The target is a TlpA family protein disulfide reductase from Micrococcales: MTTDHPGKVVVVNVWASWCGPCRKEAPDLAAASRDTAKTARFVGLNIRDDREAAQAFTRAFKTPYPSIFDPEGKQLVKFSGQLSTTAIPTTLVIDRAGRSAARITGPVDRDTLAALITDTANGK

The starting binder is a nanobody (VHH) of 122 residues: EVQLQASGGGLVQAGGSLRLSCAASGSDIDILTMAWYRQSPGKERELVAKSFLIFKKYADSVKGRFTISNDAAKNTVDLQMNSLKPEDTAVYYCNAEKLPLIGEPPSDDEVWGQGTQVTVSS

Co-folded model of the target and the binder:
């Protein structure tokens, strides 16, 4: 099968508003998202949280990408329940072909994540 | 409003391959649960494969033969069907469910594409 896909890397950040390390990394995630906007797309996945608290978090940190609200992990239960056991924060990097390229447990920093995204976009 | 366009059905010999494609508009697939279902005459519609980001689920009857894949740049979800069998003959439907987003009211948005016939001859 021959494909010509100038697709983007997808970055998924699993977080909760009550999570201290999630709050610590939030500015770095926002910055990395802007740094890599041409090559990557960010999506948050908010779990084990209250909707209003999660909304306040994204406003406070000016999160520039959408977050899915899945407090009971119902979406991931359909996929073998992996999110219900995922440590937070967790950042997943998905390559242009939709394959998992990296999983980072714990807070990330801007430059390390941007470099990983760039490497993933280039096929590494 | 989410809209789905499915394509790629056809007639194929047993053991052959087909690729179905579902193009979504009105929303990014990164915030959708995308799925392929199929329905044979006289039977209930059944899940074939489901995708959310990197997370994928397959019906037992198609594991190892079918692969669901996302292309966020094209906003499509594809179903590569290999080693096709006559029992795979069905109308295949693309489905999307929009996930609730922070800052948006809860929604019950589920969308179906038009069916595409897959026929596998022996």
């Amino acid at each position: 099968m021959t494909t010509d896909h100038p697709g983007k890397v997808v970055v998924v950040n699993v977080w909760a508003s009550w999570c201290g390390p999630c709050r610590k990394e939030a500015p770095d995630l926002a910055a990395a998202s802007r740094d890599t906007a041409k090559t990557a797309r960010f999506v948050g996945l908010n779990i084990r949280d209250d909707r209003e608290a999660a909304q306040a978090f994204t406003r406070a940190f000016k999160t520039p990408y959408p977050s899915i609200f899945d407090p009971e992990g119902k979406q991931l239960v359909k996929f073998s329940g992996q999110l219900s056991t995922t440590a937070i924060p967790t950042t997943l990097v998905i390559d242009r072909a939709g394959r998992s390229a990296a999983r980072i447990t714990g807070p990330v920093d801007r430059d390390t994540l941007a470099a990983l995204i760039t490497d993933t976009a280039n096929g590494k | 409003e989410v809209q789905l366009q499915a394509s790629g059905g056809g007639l194929v010999q047993a053991g052959g391959s087909l690729r179905l494609s579902c193009a979504a508009s009105g929303s990014d697939i990164d915030i959708l649960t995308m799925a392929w279902y199929r329905q044979s005459p006289g039977k209930e519609r059944e899940l074939v494969a489901k995708s959310f980001l990197i997370f994928k689920k397959y019906a037992d009857s198609v594991k190892g033969r079918f692969t669901i894949s996302n292309d966020a740049a094209k906003n499509t979800v594809d179903l590569q069907m290999n080693s096709l069998k006559p029992e795979d003959t069905a109308v295949y439907y693309c489905n999307a469910e929009k996930l609730p987003l922070i800052g948006e009211p809860p929604s019950d948005d589920e969308v179906w594409g038009q069916g595409t016939q897959v026929t596998v001859s022996s």

Residues are numbered sequentially along each chain, not by an antibody scheme. All structures and binding changes here come from a computational model of the interface, and none is measured.

The site combines target strand residues, including V10, V12, V43, I68, F69 and I94, with helical residues such as R51, Q75, K78 and F79. The binder's CDR1 places two aspartates against target R41. CDR2 presents a hydrophobic run, F52, L53, I54 and F55, to the surface around target F79. CDR3 forms backbone hydrogen bonds with target S67, F69 and R51. Each round makes one edit to the working design, the best design so far.

## Round 1: P100I

One would expect the P100I variant to bind the target more weakly than the working design. In CDR3, P100 forms a backbone-to-backbone hydrogen bond with target F69. Isoleucine keeps it and adds packing on F69, while binder D30 loses touch with target V10. The local contacts do not explain the result, though proline restricts the backbone and may help hold the loop in shape. P100 stays.

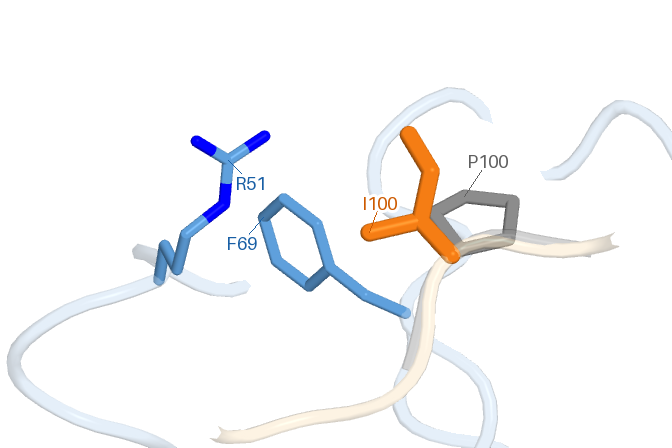
P100I near target R51 and F69, with the old side chain in gray, the new one in orange and target residues in blue. The close-ups each come from a single predicted structure, whose polar contacts are dashed; the description keeps to bonds found in a majority of the models.

## Round 2: L101H

After L101H, the binder is predicted to hold the target more loosely than the working design does. Both residues make a backbone hydrogen bond to target R51, but leucine packs on target I68, whereas histidine moves to P66. Contacts also shift at binder I102 and K50. A polar ring is probably a poor substitute for leucine against the hydrophobic I68, and the edit is dropped.

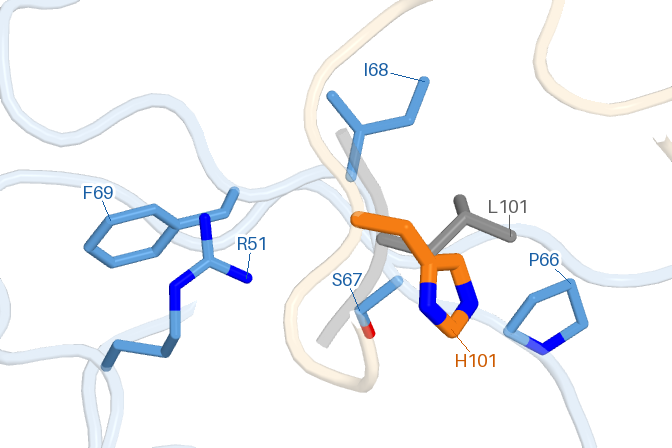
L101H with target R51, P66, S67, I68 and F69.

## Round 3: D28E

D28E does essentially nothing to predicted binding. In CDR1, D28 packs on target R41 and forms a salt bridge with it. Glutamate, one methylene longer, keeps the packing but loses the bridge. That ion pair therefore seems to contribute little, as is common where water competes for the charges. The working design keeps D28.

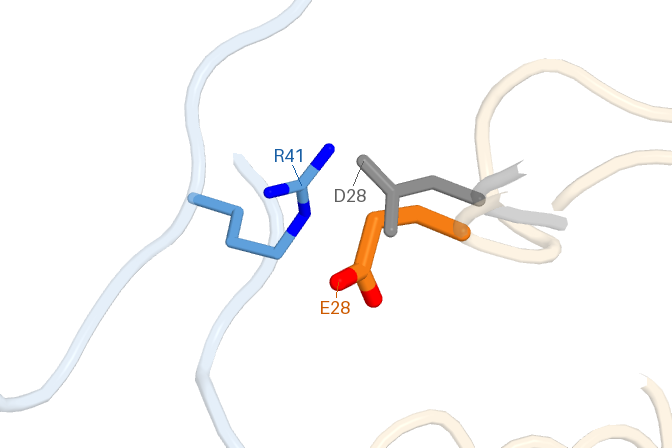
D28E beside target R41.

## Round 4: I102V

The I102V variant is expected to bind more tightly than the working design. Valine keeps everything isoleucine has at this CDR3 position: packing on target N46, A54, Q55, S67 and F69, and a backbone hydrogen bond with S67.

The differences appear in CDR2. Binder L53 trades target V12 for F79, and I54 also reaches F79. Binder K50 leaves both F79 and the like-charged target K78. Perhaps the smaller side chain lets the binder settle into a better position. V102 joins the working design.

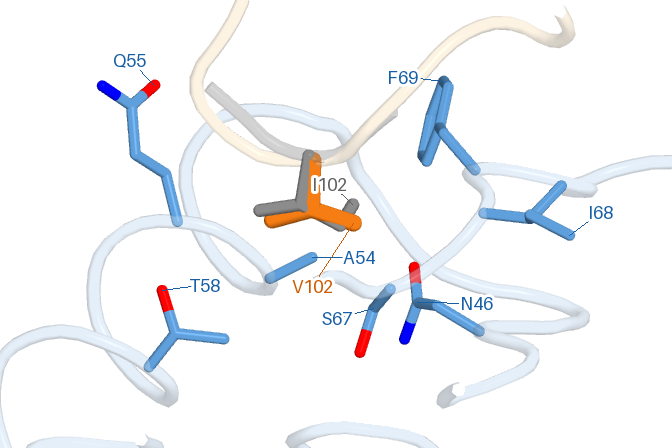
I102V among target N46, A54, Q55, T58, S67, I68 and F69.

## Round 5: E104Y

With E104Y, the modelled hold on the target loosens. This CDR3 residue hydrogen bonds to target R51 through its backbone, and tyrosine does the same without adding a contact. Farther away, binder L53 and I54 give up target F79 while K50 and F55 return to it, partly undoing the previous rearrangement. Nothing at position 104 itself accounts for the loss. E104 stays.

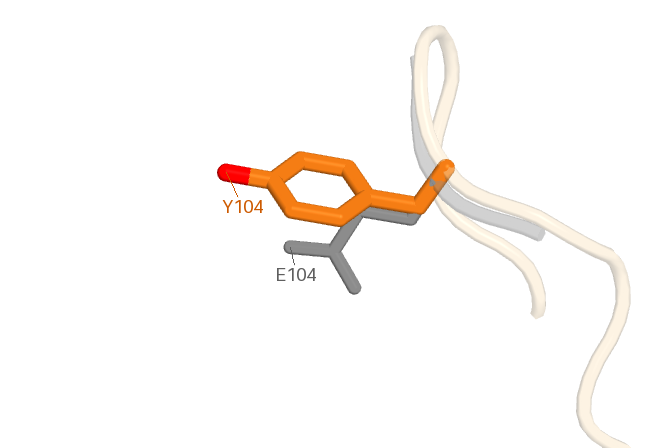
E104Y, with no target residue close enough to be drawn.

## Round 6: F55W

F55W improves predicted binding relative to the working design. At this stage, F55 in CDR2 packs only on target K78, while tryptophan covers both K78 and F79. Backbone hydrogen bonds also form from binder A72 to target R41 and from binder L101 to target R51. The larger indole plausibly suits this spot because it can lie along the lysine's hydrocarbon stem and still reach the neighboring aromatic ring. W55 is carried forward.

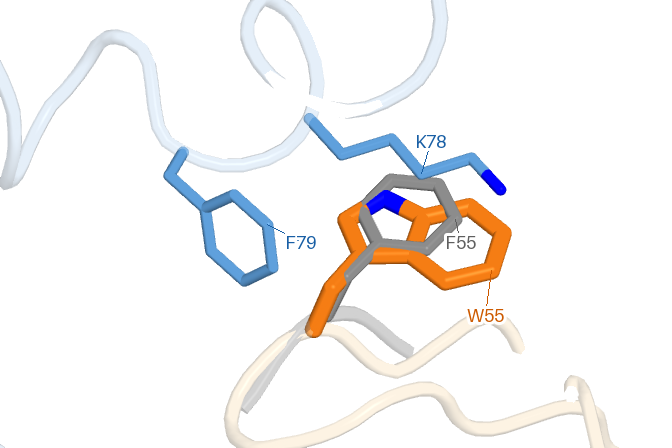
F55W against target K78 and F79.

## Round 7: L53V

One would expect the L53V variant to bind about as tightly as the working design. L53 in CDR2 packs on target F79 and I94. The shorter valine keeps only F79, and binder W55 loses its own contact with that residue. The position appears to tolerate a smaller side chain that is still hydrophobic. With no gain, L53 remains.

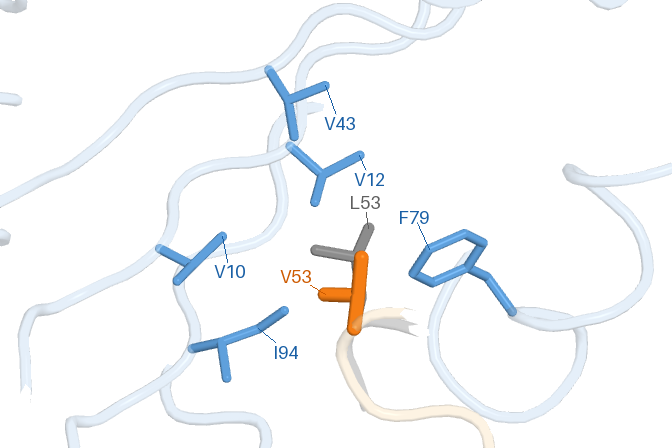
L53V facing target V10, V12, V43, F79 and I94.

## Round 8: E104I

After E104I, the predicted grip on the target is about the same. The backbone hydrogen bond to target R51 persists, and no other contact changes. The glutamate's charge thus seems dispensable, so its removal alone is unlikely to explain the tyrosine result in round 5. E104 is retained.

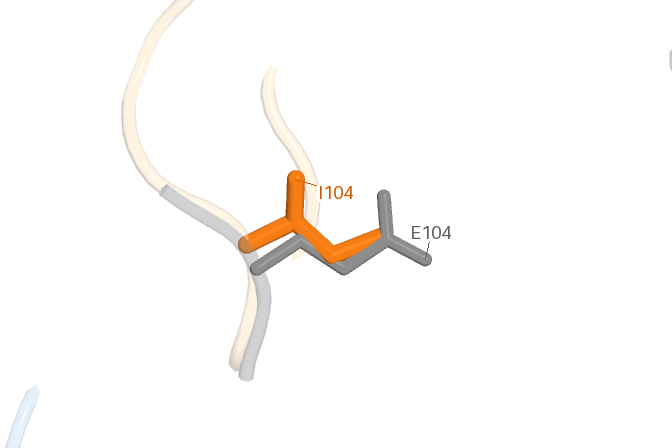
E104I, with no target residue near enough to appear.

## Round 9: F52W

The effect of F52W on computed binding is negligible. F52 in CDR2 packs on target I68 and F79. Tryptophan keeps both and extends to Q75 and K78, but binder W55 loses target F79. The gains and the loss may cancel, a reminder that a larger ring can add contacts at a neighbor's expense. The working design keeps F52.

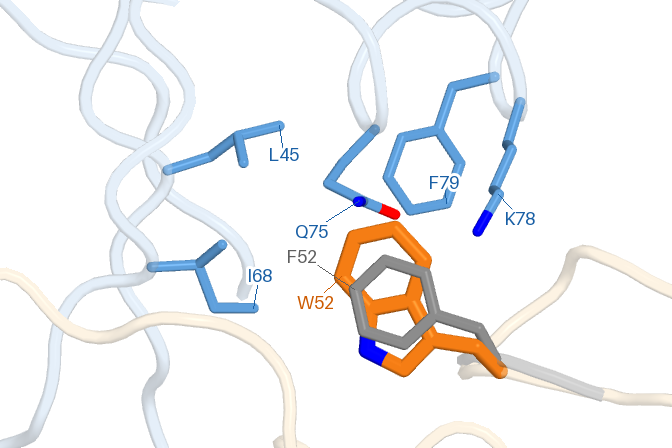
F52W with target L45, I68, Q75, K78 and F79.

## Round 10: D30G

The D30G variant should, by prediction, bind as tightly as the working design. D30 in CDR1 packs on target V10 and forms a salt bridge with R41. Glycine gives up both and only grazes target V43 and I68. Since the whole side chain can go at no evident cost, the aspartate probably contributes little on balance. The edit is not adopted.

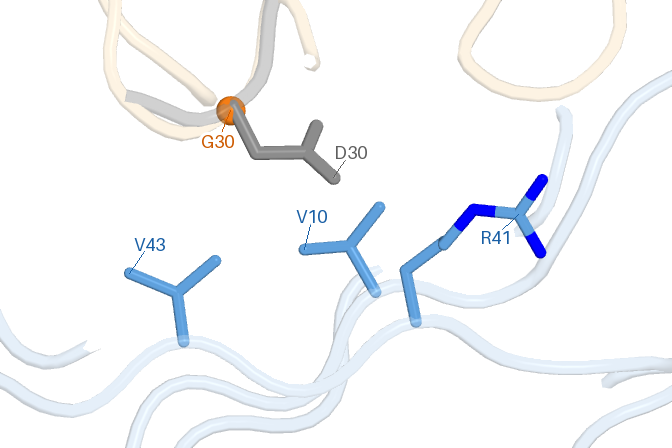
D30G near target V10, R41 and V43.

## Round 11: L53K

After L53K, the binder is predicted to hold on far more loosely. Lysine leaves leucine's partners, target F79 and I94, and packs on V10 instead. The disturbance spreads along CDR2: F52 loses target I68, I54 loses Q82 and W55 loses F79. Binder T33 and F52 make new contacts with target K78, which evidently do not compensate. The likely cause is a charge placed in a hydrophobic patch, where it sheds water without finding a partner. L53 stays.

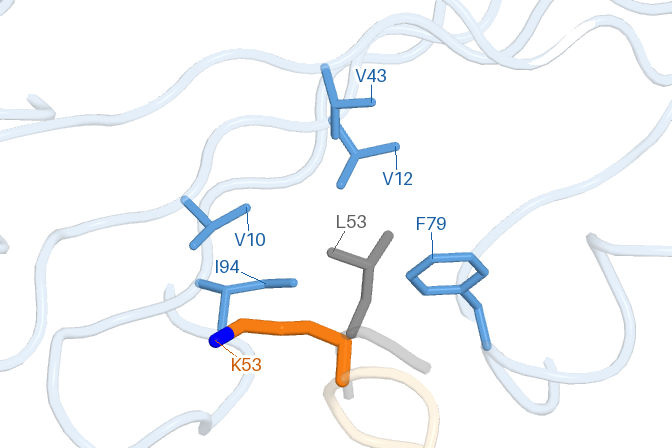
L53K facing target V10, V12, V43, F79 and I94.

## Round 12: L99R

L99R reduces predicted binding. L99 in CDR3 packs on target I68 and Q75. Arginine preserves both contacts, and binder D30 gains packing on target R41, but the new positive charge sits close to target K78. Repulsion between the two is a reasonable explanation. The working design keeps L99.

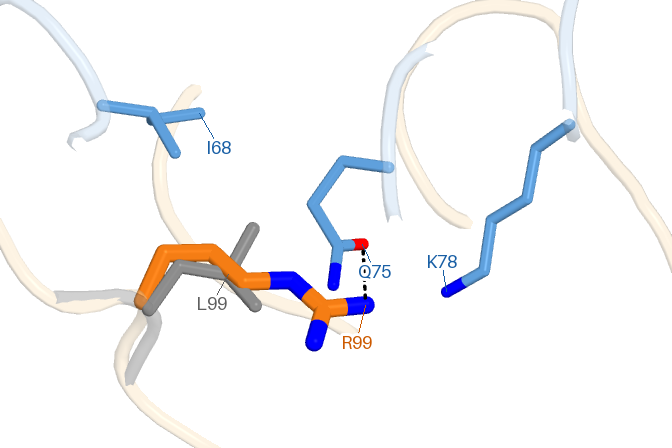
L99R beside target I68, Q75 and K78.

## Round 13: F52Y

One would expect the F52Y variant to bind far more weakly than the working design. Tyrosine hydrogen bonds to target Q75 and packs on Q75 and K78, but it abandons I68 and F79. Among other shifts, binder A72 loses its hydrogen bond to target R41.

Size alone is an unlikely cause, because tryptophan is tolerated here and keeps both hydrophobic partners. More probably, the hydroxyl's need for a polar partner draws the ring out of its seat. F52 stays.

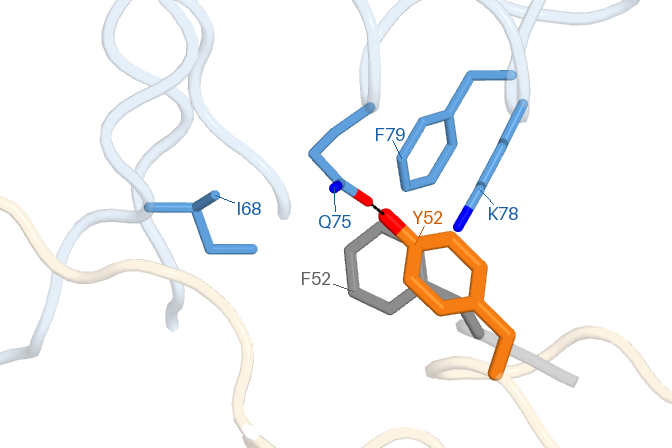
F52Y with target I68, Q75, K78 and F79.

## Round 14: L53R

With L53R, the modelled hold on the target is much looser. Like lysine, arginine exchanges target F79 and I94 for V10, and again binder I54 loses target Q82 and W55 loses F79. A new backbone hydrogen bond between binder V102 and target Q55 does not offset this. Alongside the tolerated valine, the result suggests that this patch accepts some variation in size but not a long, positive side chain. L53 is retained.

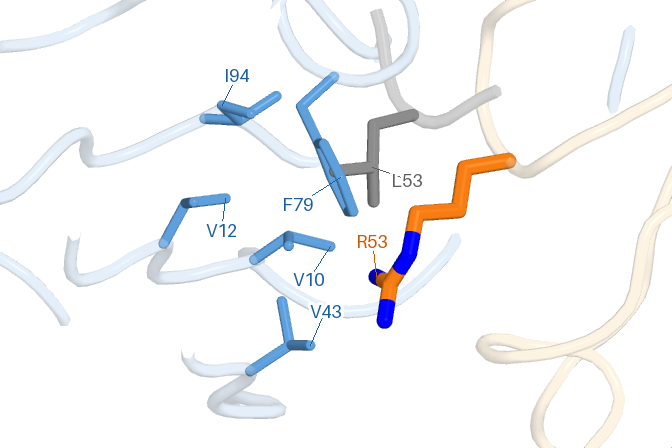
L53R facing target V10, V12, V43, F79 and I94.

## Round 15: D30L

D30L improves predicted binding over the working design. Leucine gives up the salt bridge with target R41 and packs on both R41 and V10. Binder F52 gains target Q75 and I54 gains S100, while D28 loses its packing on R41. Glycine showed no benefit from simply removing the charge, so the gain probably comes from nonpolar surface laid against the valine and the arginine's stem. L30 is carried forward.

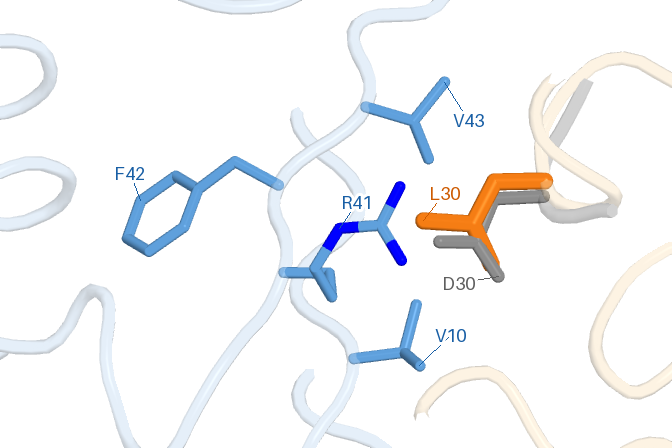
D30L with target V10, R41, F42 and V43.

## The resulting design

The best design overall is: EVQLQASGGGLVQAGGSLRLSCAASGSDILILTMAWYRQSPGKERELVAKSFLIWKKYADSVKGRFTISNDAAKNTVDLQMNSLKPEDTAVYYCNAEKLPLVGEPPSDDEVWGQGTQVTVSS

It carries D30L, F55W and I102V. It is predicted to bind far better than the starting nanobody, and its interface is modelled with confidence.

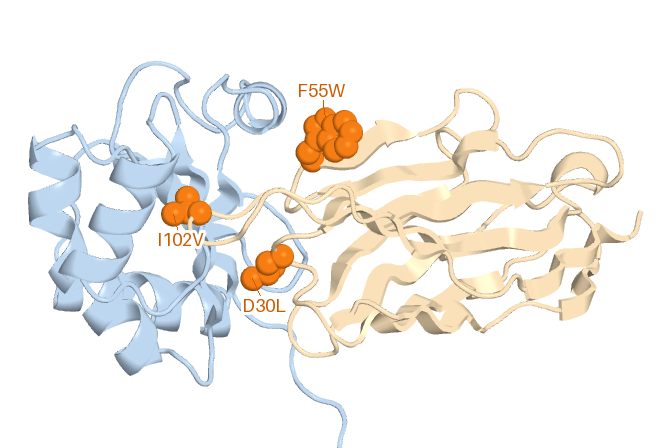
The whole final complex, with the target in pale blue, the binder in pale orange and the side chains that differ from the start as orange spheres.

## What this target wants

The predictions favor a hydrophobic CDR2 gathered around target F79. That means phenylalanine or tryptophan at binder position 52, reaching target I68, an aliphatic residue such as leucine or valine at 53, and tryptophan at 55, spanning target K78 and F79. Binder I54, which is never edited, extends this packing to target I94.

In CDR3, they favor keeping the backbone hydrogen bonds to target S67, F69 and R51, with proline at 100, leucines at 99 and 101 against target I68, and a compact valine at 102. In CDR1, leucine packing at 30 is preferred to a salt bridge with target R41, and position 28 accepts either acidic residue.

The largest predicted losses come from lysine or arginine at binder position 53 and tyrosine at 52. Arginine at 99, near target K78, is also best avoided, as are isoleucine at 100, histidine at 101 and tyrosine at 104.